A tyrosine in a loop, with two glutamates close by in the sequence, is the landmark of this site on the large ribosomal subunit protein eL22 from Sar.

The target sequence, possibly a single domain: MGKQTVFKKGGKTQKKIALKYTINCKLPIEDNVIVLNDFENFLKQRIKVDGKAGNLGSSVTVSKDSQSVVVQSSIPFSKRYLKYLSKKYLKKQELKEYLRVVATGKNNYELRYFNIQNDEAAE

The starting design, a 67-residue minibinder: GVRRFERKLRRTEMLLFLMQADARNPKLSKRRRQMVEYLIRIVRQRIIEVKAELKAAKAKEAAQHHQ

The two are predicted to dock like this:
Amino acid sequence: MGKQTVFKKGGKTQKKIALKYTINCKLPIEDNVIVLNDFENFLKQRIKVDGKAGNLGSSVTVSKDSQSVVVQSSIPFSKRYLKYLSKKYLKKQELKEYLRVVATGKNNYELRYFNIQNDEAAE
Amino acid sequence: GVRRFERKLRRTEMLLFLMQADARNPKLSKRRRQMVEYLIRIVRQRIIEVKAELKAAKAKEAAQHHQ
């Protein structure tokens, strides 16, 4: 979606990249195993812009929306790179054995538990 | 509503079960054991809170039927 905008503007000097990714963290937040501010800060410190981490400038913003982290970018920023960083966060928090980063849409991820509920008939 | 808290309770109880199984592994590193034991305490407290929320939700439904 965002990369398509760049091609429509044409020319090498045009940078009309508008990417927006979300990571829904509802479940682990509800269970108190993740603090959303901590995850937001981790991403702010680990995302590299021009080879430098810890300083996003105006090119990338990391913010919160309800129980999600939102990453917006005006420079090339792959969805897979965001997945990689999210998996590193889970490893740092010793949560990778319980949670995984699942793609739930074109620009969306969700932190989901491994298959731990299978007899909720009333759901 | 009540159904939402019931689902939340079942999920968090299953999560606790998995973490307790991990904690029984004698080969865990010291760091992982400490973190898993911490997570178990967090999730146990969360389960207590969800049970209280479920009880309150059931009481609220009962009270509303009398108005």

All structures here are computed, and effects on binding are inferred from the modelled interfaces rather than measured.

Two binder helices meet the site. On helix 1, L15, M19 and D22 touch that tyrosine, target Y98. Binder R11 forms salt bridges with target E30 and D31, while M14 and L18 rest on target I116. On helix 2, R31 and R32 pair with target E94, L39 lies against target V33 and L95, and R46 reaches the backbone of target E30. Each variant is made from, and compared with, the current lead, initially this starting design.

## Variant 1: L15->N + L18->K

Making L15->N + L18->K in helix 1 brings a large predicted loss. L15 originally sits against target Y98 and Y113, and L18 against target I116, but the variant cannot be placed reliably. Polar side chains probably suit this hydrophobic surface poorly, though neither replacement can be blamed alone.

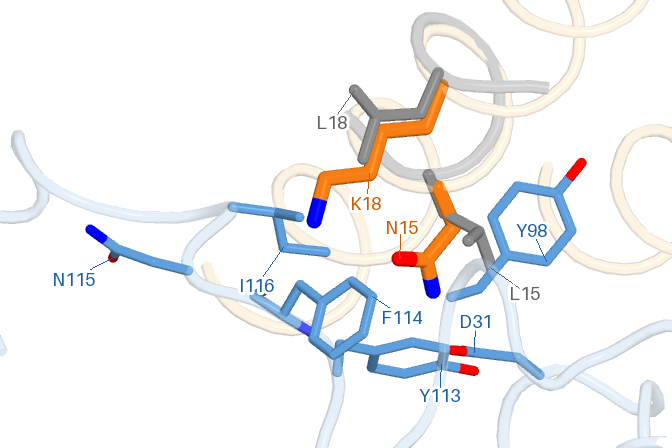
L15->N + L18->K laid onto the earlier design's pose, with old side chains gray, new ones orange, and target residues including Y98, Y113 and I116 blue. Only one of the repeated predictions is pictured each time, with dashes for its possible hydrogen bonds; the text counts only contacts that most of the models share.

## Variant 2: L15->F

With L15->F alone, the predicted loss is also large. Leucine's contacts with target Y98 and Y113 give way to an uncertain binding arrangement. Since phenylalanine is hydrophobic too, size and shape appear to matter here.

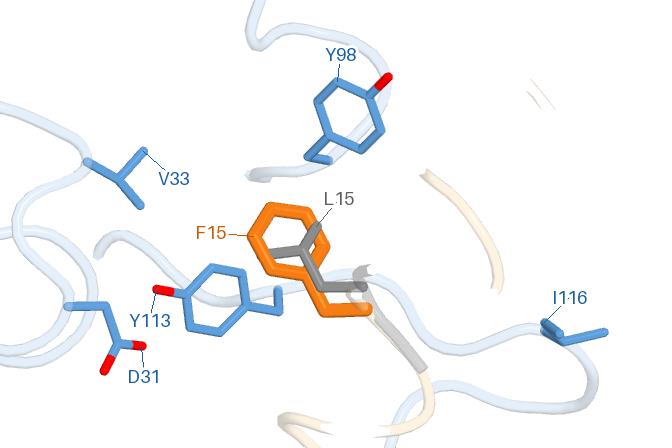
L15->F beside target D31, V33, Y98, Y113 and I116.

## Variant 3: T12->L

T12->L gives a predicted gain and becomes the current lead. Both side chains lean from helix 1 onto target D31, so no new partner explains the result. Leucine favors a helix more than threonine does, and may steady this segment or fit more closely.

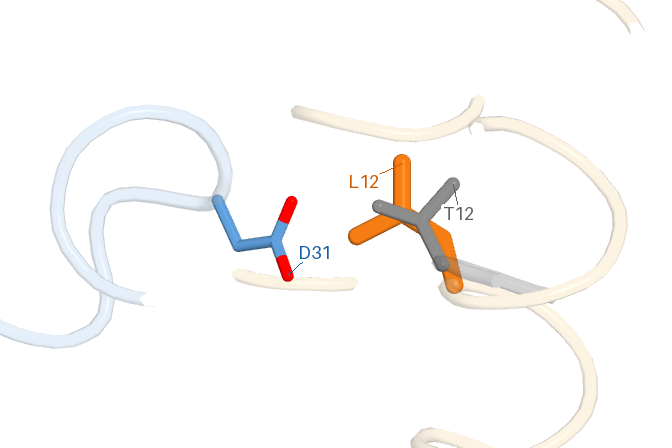
T12->L next to target D31.

## Variant 4: R10->D + M35->L

A large predicted loss follows R10->D + M35->L. Position 10 on helix 1 has no lasting target contact either way, and position 35 on helix 2 stays against target E94. However, binder R31 loses its hydrogen bond to the target K92 backbone, and R32 loses those to target Y98 and the E94 backbone. Branched leucine may disturb helix 2, or aspartate may be unwelcome near an acidic site; the pair leaves this unresolved.

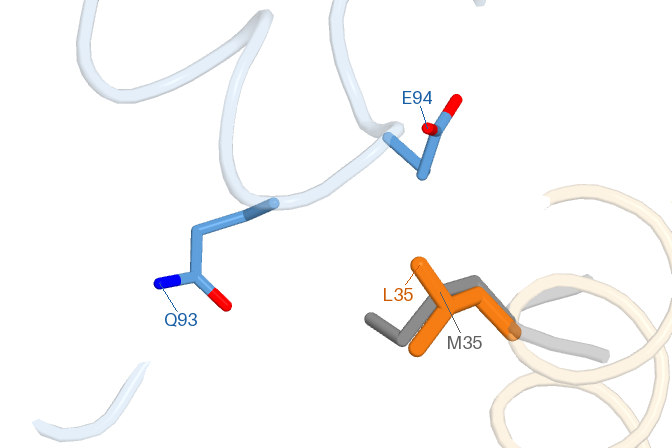
M35->L with target Q93 and E94.

## Variant 5: M19->F

M19->F leaves predicted binding about the same and is not kept. The ring on helix 1 contacts target Y98, as methionine does. Shifts elsewhere may offset each other: binder R11 gains a salt bridge to target E30, while L15 and L39 lose touch with target Y98 and V33, respectively.

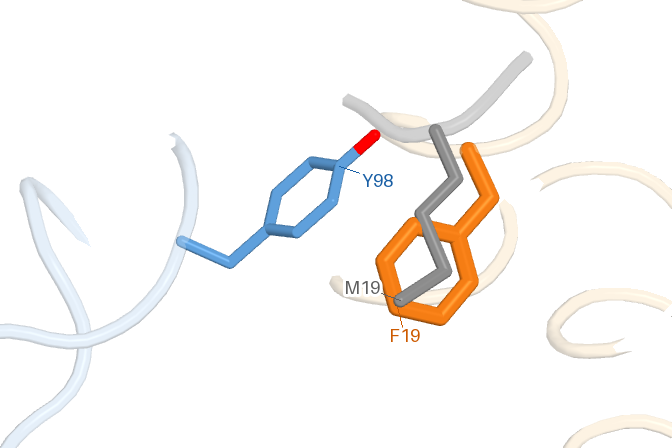
M19->F beside target Y98.

## Variant 6: R10->Y

The prediction hardly moves with R10->Y, so the current lead stands. Neither arginine nor tyrosine engages the target consistently, suggesting that the positive charge here is dispensable. Whether a negative charge is tolerated remains open.

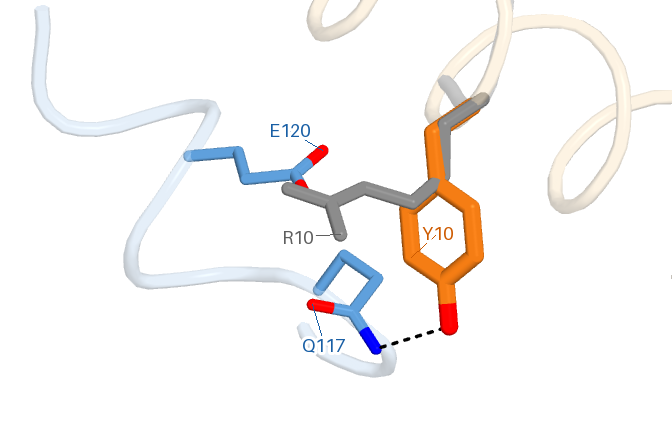
R10->Y with target Q117 and E120.

## Variant 7: R46->Y

R46->Y, on helix 2, produces a large predicted loss. Arginine touches target D31 and donates a hydrogen bond to the E30 backbone, whereas tyrosine lies against both without that bond. This acidic patch seems to need more than contact, favoring a flexible, positively charged donor.

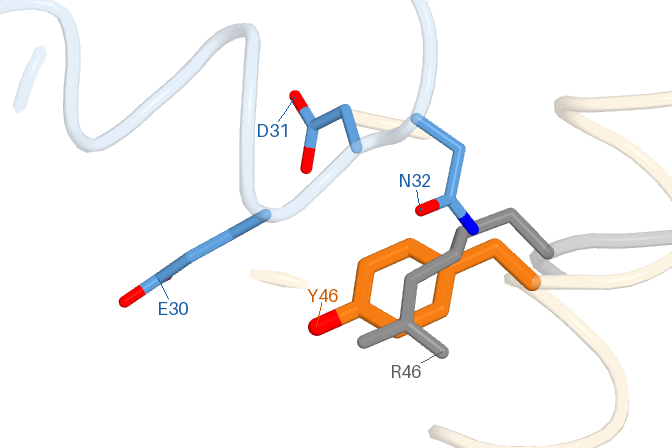
R46->Y near target E30, D31 and N32.

## Variant 8: I42->V

Trimming helix 2 with I42->V yields neither a predicted gain nor a loss, and isoleucine stays. Valine still reaches target N32, so the extra carbon apparently adds little.

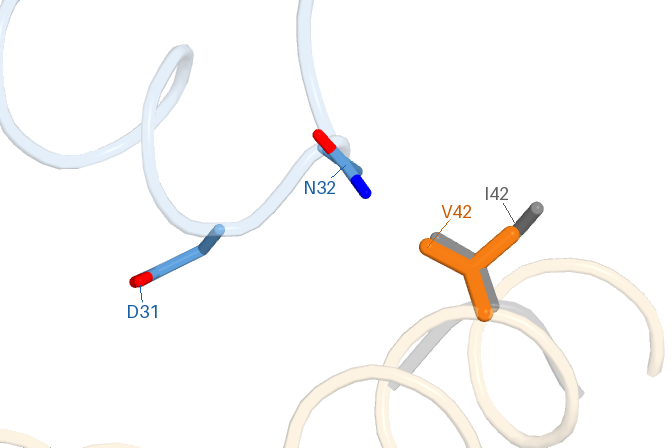
I42->V alongside target D31 and N32.

## Variant 9: M35->H

M35->H results in a predicted loss. Histidine keeps methionine's contact with target E94 and adds a hydrogen bond to the Q93 backbone, and binder K8 now touches target E30. Meanwhile, binder R31 loses its bond to the target K92 backbone, and L39 parts from target V33. The new bond may not repay the disturbance to its neighbors.

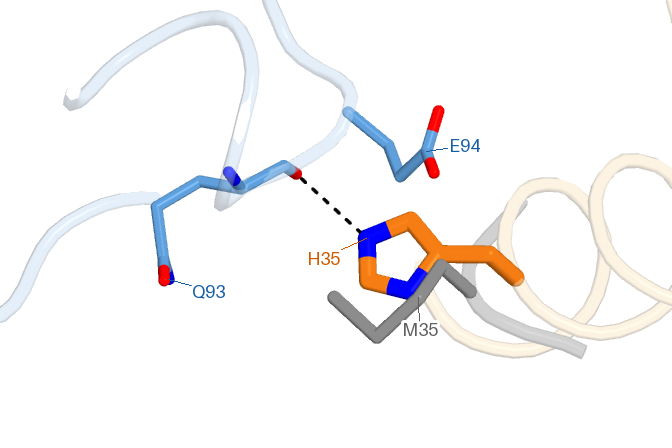
M35->H beside target Q93 and E94.

## Variant 10: M19->F + L39->V

For M19->F + L39->V, the predicted loss is large. M19 contacts target Y98 and L39 contacts target V33 and L95 in the current lead, but the variant has no dependable modelled placement. Because M19->F alone is neutral, suspicion falls on valine, which may be too short to reach that hydrophobic pair.

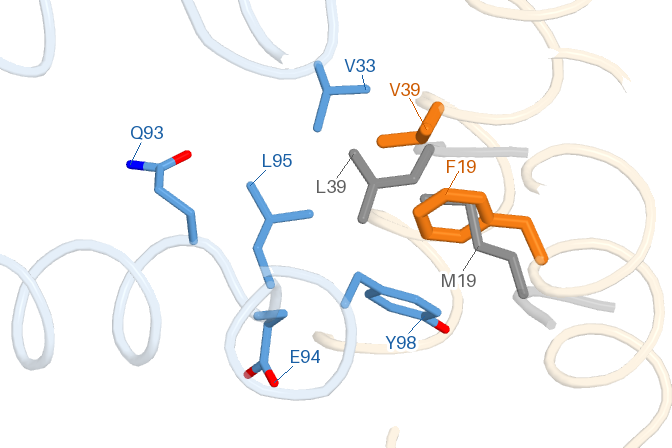
M19->F + L39->V with target V33, Q93, E94, L95 and Y98.

## Variant 11: M19->F + L39->Y

M19->F + L39->Y delivers a predicted gain, and both replacements join L12 in the current lead. Y39 preserves leucine's contacts with target V33 and L95 and adds a hydrogen bond to the Q93 backbone. F19 touches target L95 as well as Y98. Elsewhere, binder R11 gains a salt bridge to target E30, and L15 leaves target Y98.

Comparison with M19->F alone points to the tyrosine, whose ring plausibly covers the hydrophobic patch while its hydroxyl reaches the polar edge.

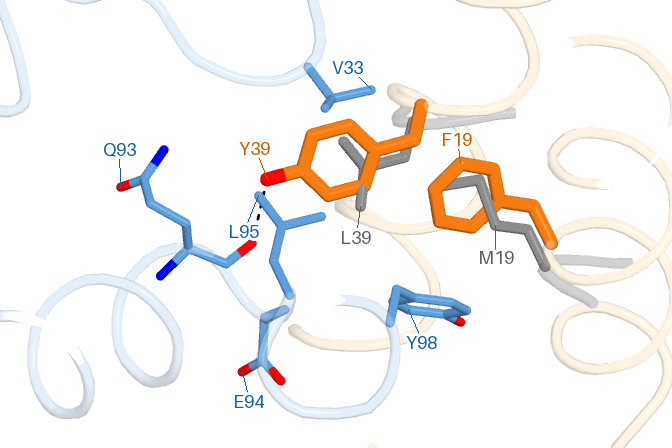
M19->F + L39->Y among target V33, Q93, E94, L95 and Y98.

## Variant 12: L28->V

Predicted binding is essentially unchanged by L28->V, which is set aside. Neither side chain at this binder loop position holds a contact with the target. Binder R32 loses its salt bridge to target E94 at no evident cost.

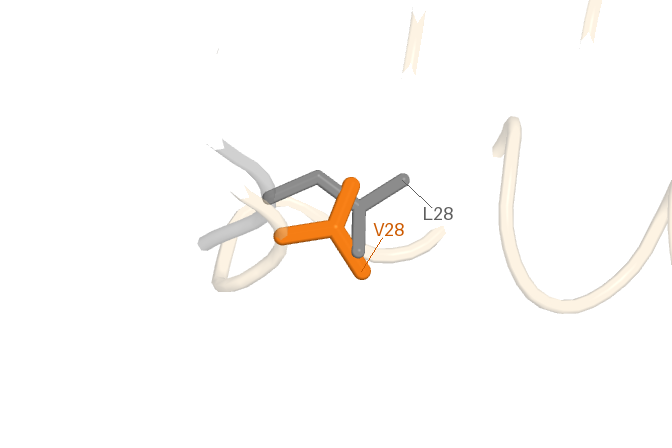
L28->V, with no target residue close enough to be drawn.

## Variant 13: K8->N + L15->W

Combining K8->N + L15->W causes a large predicted loss. Position 8 on helix 1 trades a salt bridge with target E30 for a hydrogen bond to D31. Where L15 touches target Y113 and I116, tryptophan hydrogen-bonds to D31 and Y113 and also meets V33, Y98 and L99. Binder R11 and L18 add packing against target D31 and Y98, respectively.

More contact evidently need not mean a better fit. Excess bulk at position 15 would agree with variant 2, although the lost salt bridge may contribute.

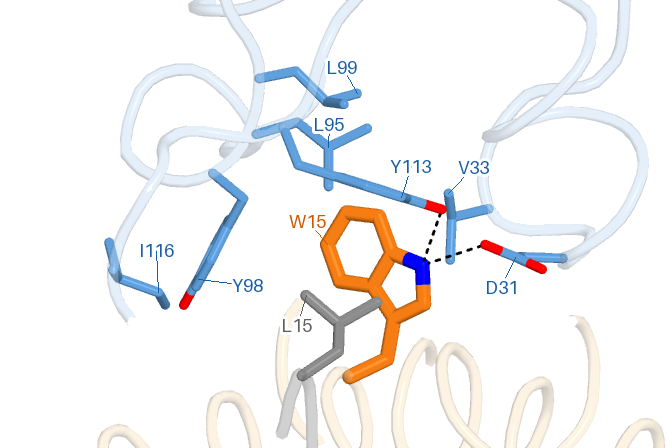
L15->W amid target residues including D31, V33, Y98, L99 and Y113.

## Variant 14: L18->Q

L18->Q comes out level with the current lead in the prediction and is not adopted. The side chain's contact moves from target I116 to Y98, and binder D22 approaches the similarly charged target E97. This tolerance of a polar residue hints that L15->N matters more in variant 1, though lysine at 18 is never tested alone.

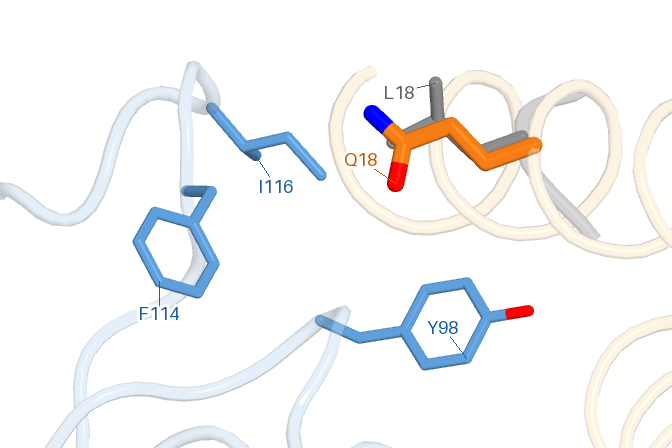
L18->Q with target Y98, F114 and I116.

## Variant 15: R10->M + R32->K

No clear predicted gain or loss comes from R10->M + R32->K, and both arginines remain. Position 10 only grazes target Q117 in either form. K32 still rests on target E94, but moves its salt bridge from E94 to E97 and lacks arginine's hydrogen bond to Y98. The second glutamate may offer a comparable partner for the positive charge.

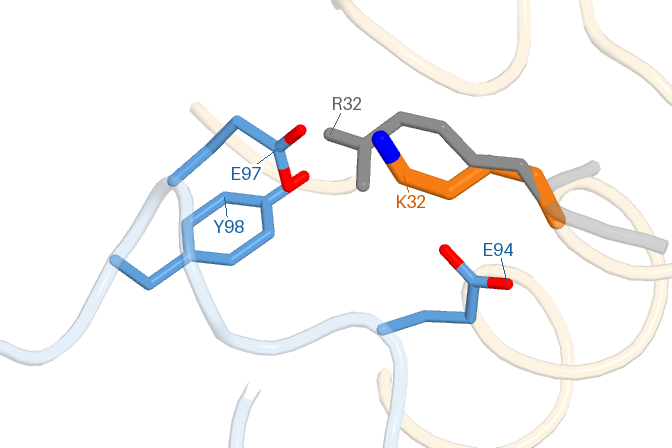
R32->K near target E94, E97 and Y98.

## Variant 16: R11->G + F19->Y

R11->G + F19->Y leads to a large predicted loss. In the current lead, R11 forms salt bridges with target E30, D31 and E120 and lies against Y113, while F19 touches target L95 and Y98. The variant yields no trustworthy complex. Glycine removes the charged side chain and tends to destabilize helices, making it a plausible cause, but the added hydroxyl at 19 cannot be ruled out.

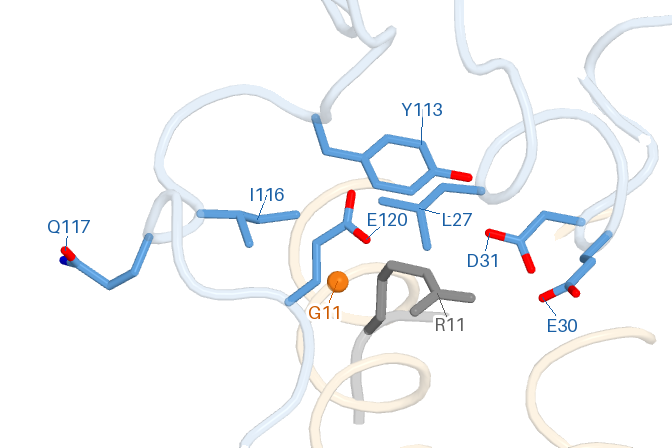
R11->G with target residues including E30, D31, Y113 and E120.

## Variant 17: F5->Y + F19->M

With F5->Y + F19->M, predicted binding holds about steady, and the current lead is retained. Position 5 on helix 1 has no persistent target partner before or after. M19 keeps the contact with target Y98 but not L95, binder L15 regains target Y98, and R11 loses its salt bridge to target E30. The result supports Y39 as the main source of the predicted gain in variant 11.

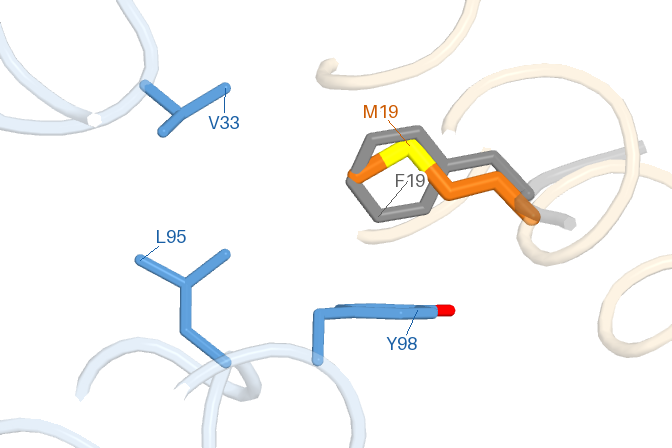
F19->M beside target V33, L95 and Y98.

## Variant 18: K8->H + M14->A

A predicted gain accompanies K8->H + M14->A, making this the current lead. Histidine gives up lysine's salt bridge with target E30, but stays against that residue and hydrogen-bonds to D31. Alanine still touches target I116 despite its small size, and binder F19 loses contact with target L95. Histidine's fit or alanine's preference for helices could be responsible; their effects are not separated.

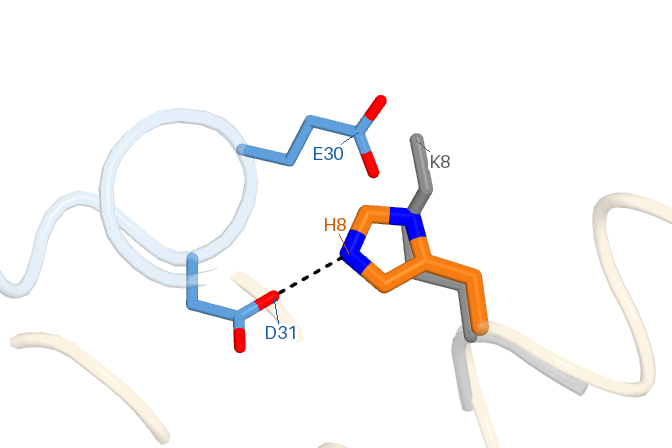
K8->H next to target E30 and D31.

## The resulting design

Variant 18 is the best design overall: GVRRFERHLRRLEALLFLFQADARNPKLSKRRRQMVEYYIRIVRQRIIEVKAELKAAKAKEAAQHHQ

It carries K8->H + T12->L + M14->A + M19->F + L39->Y, with a confidently modelled interface and a large predicted gain over the start.

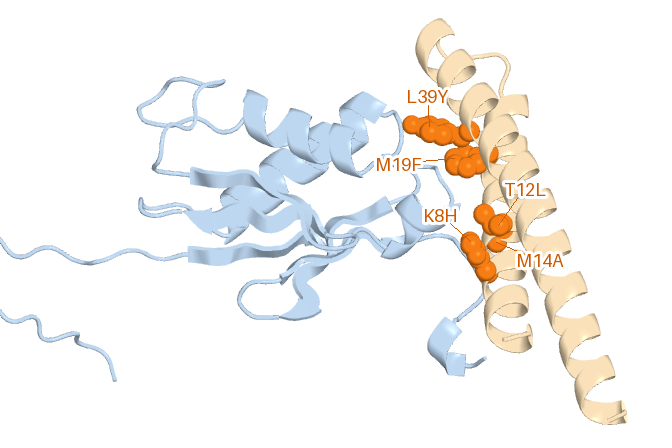
The whole final complex, with the target pale blue, the binder pale orange, and side chains that differ from the start as orange spheres.

## What this target wants

Around target E30 and D31, the predictions favor positive charge and hydrogen-bond donors. Binder R46 has the most direct support, while R11 is supported by its salt bridges and a paired replacement. Leucine is preferred to threonine at position 12, and H8 with A14 is favored as a pair.

The hydrophobic contacts appear selective about shape. Binder position 15 favors leucine against target Y113 and I116. Position 39 does best with tyrosine, which spans target V33 and L95 and bonds to the Q93 backbone. Methionine or phenylalanine serves at 19, facing target Y98.

Near target E94 and Y98, the favored models keep binder M35 and a positive residue at 32. Binder D22 and R31 supply hydrogen bonds there, though neither is tested by replacement. Positions 5, 10, 18, 28 and 42 show some latitude.

The predictions argue against bulky aromatics at 15, histidine at 35, valine at 39 and tyrosine at 46. Asparagine at 15, glycine at 11 and R10->D + M35->L also warrant caution, with evidence only from pairs. Throughout, a new contact is best weighed against those it displaces.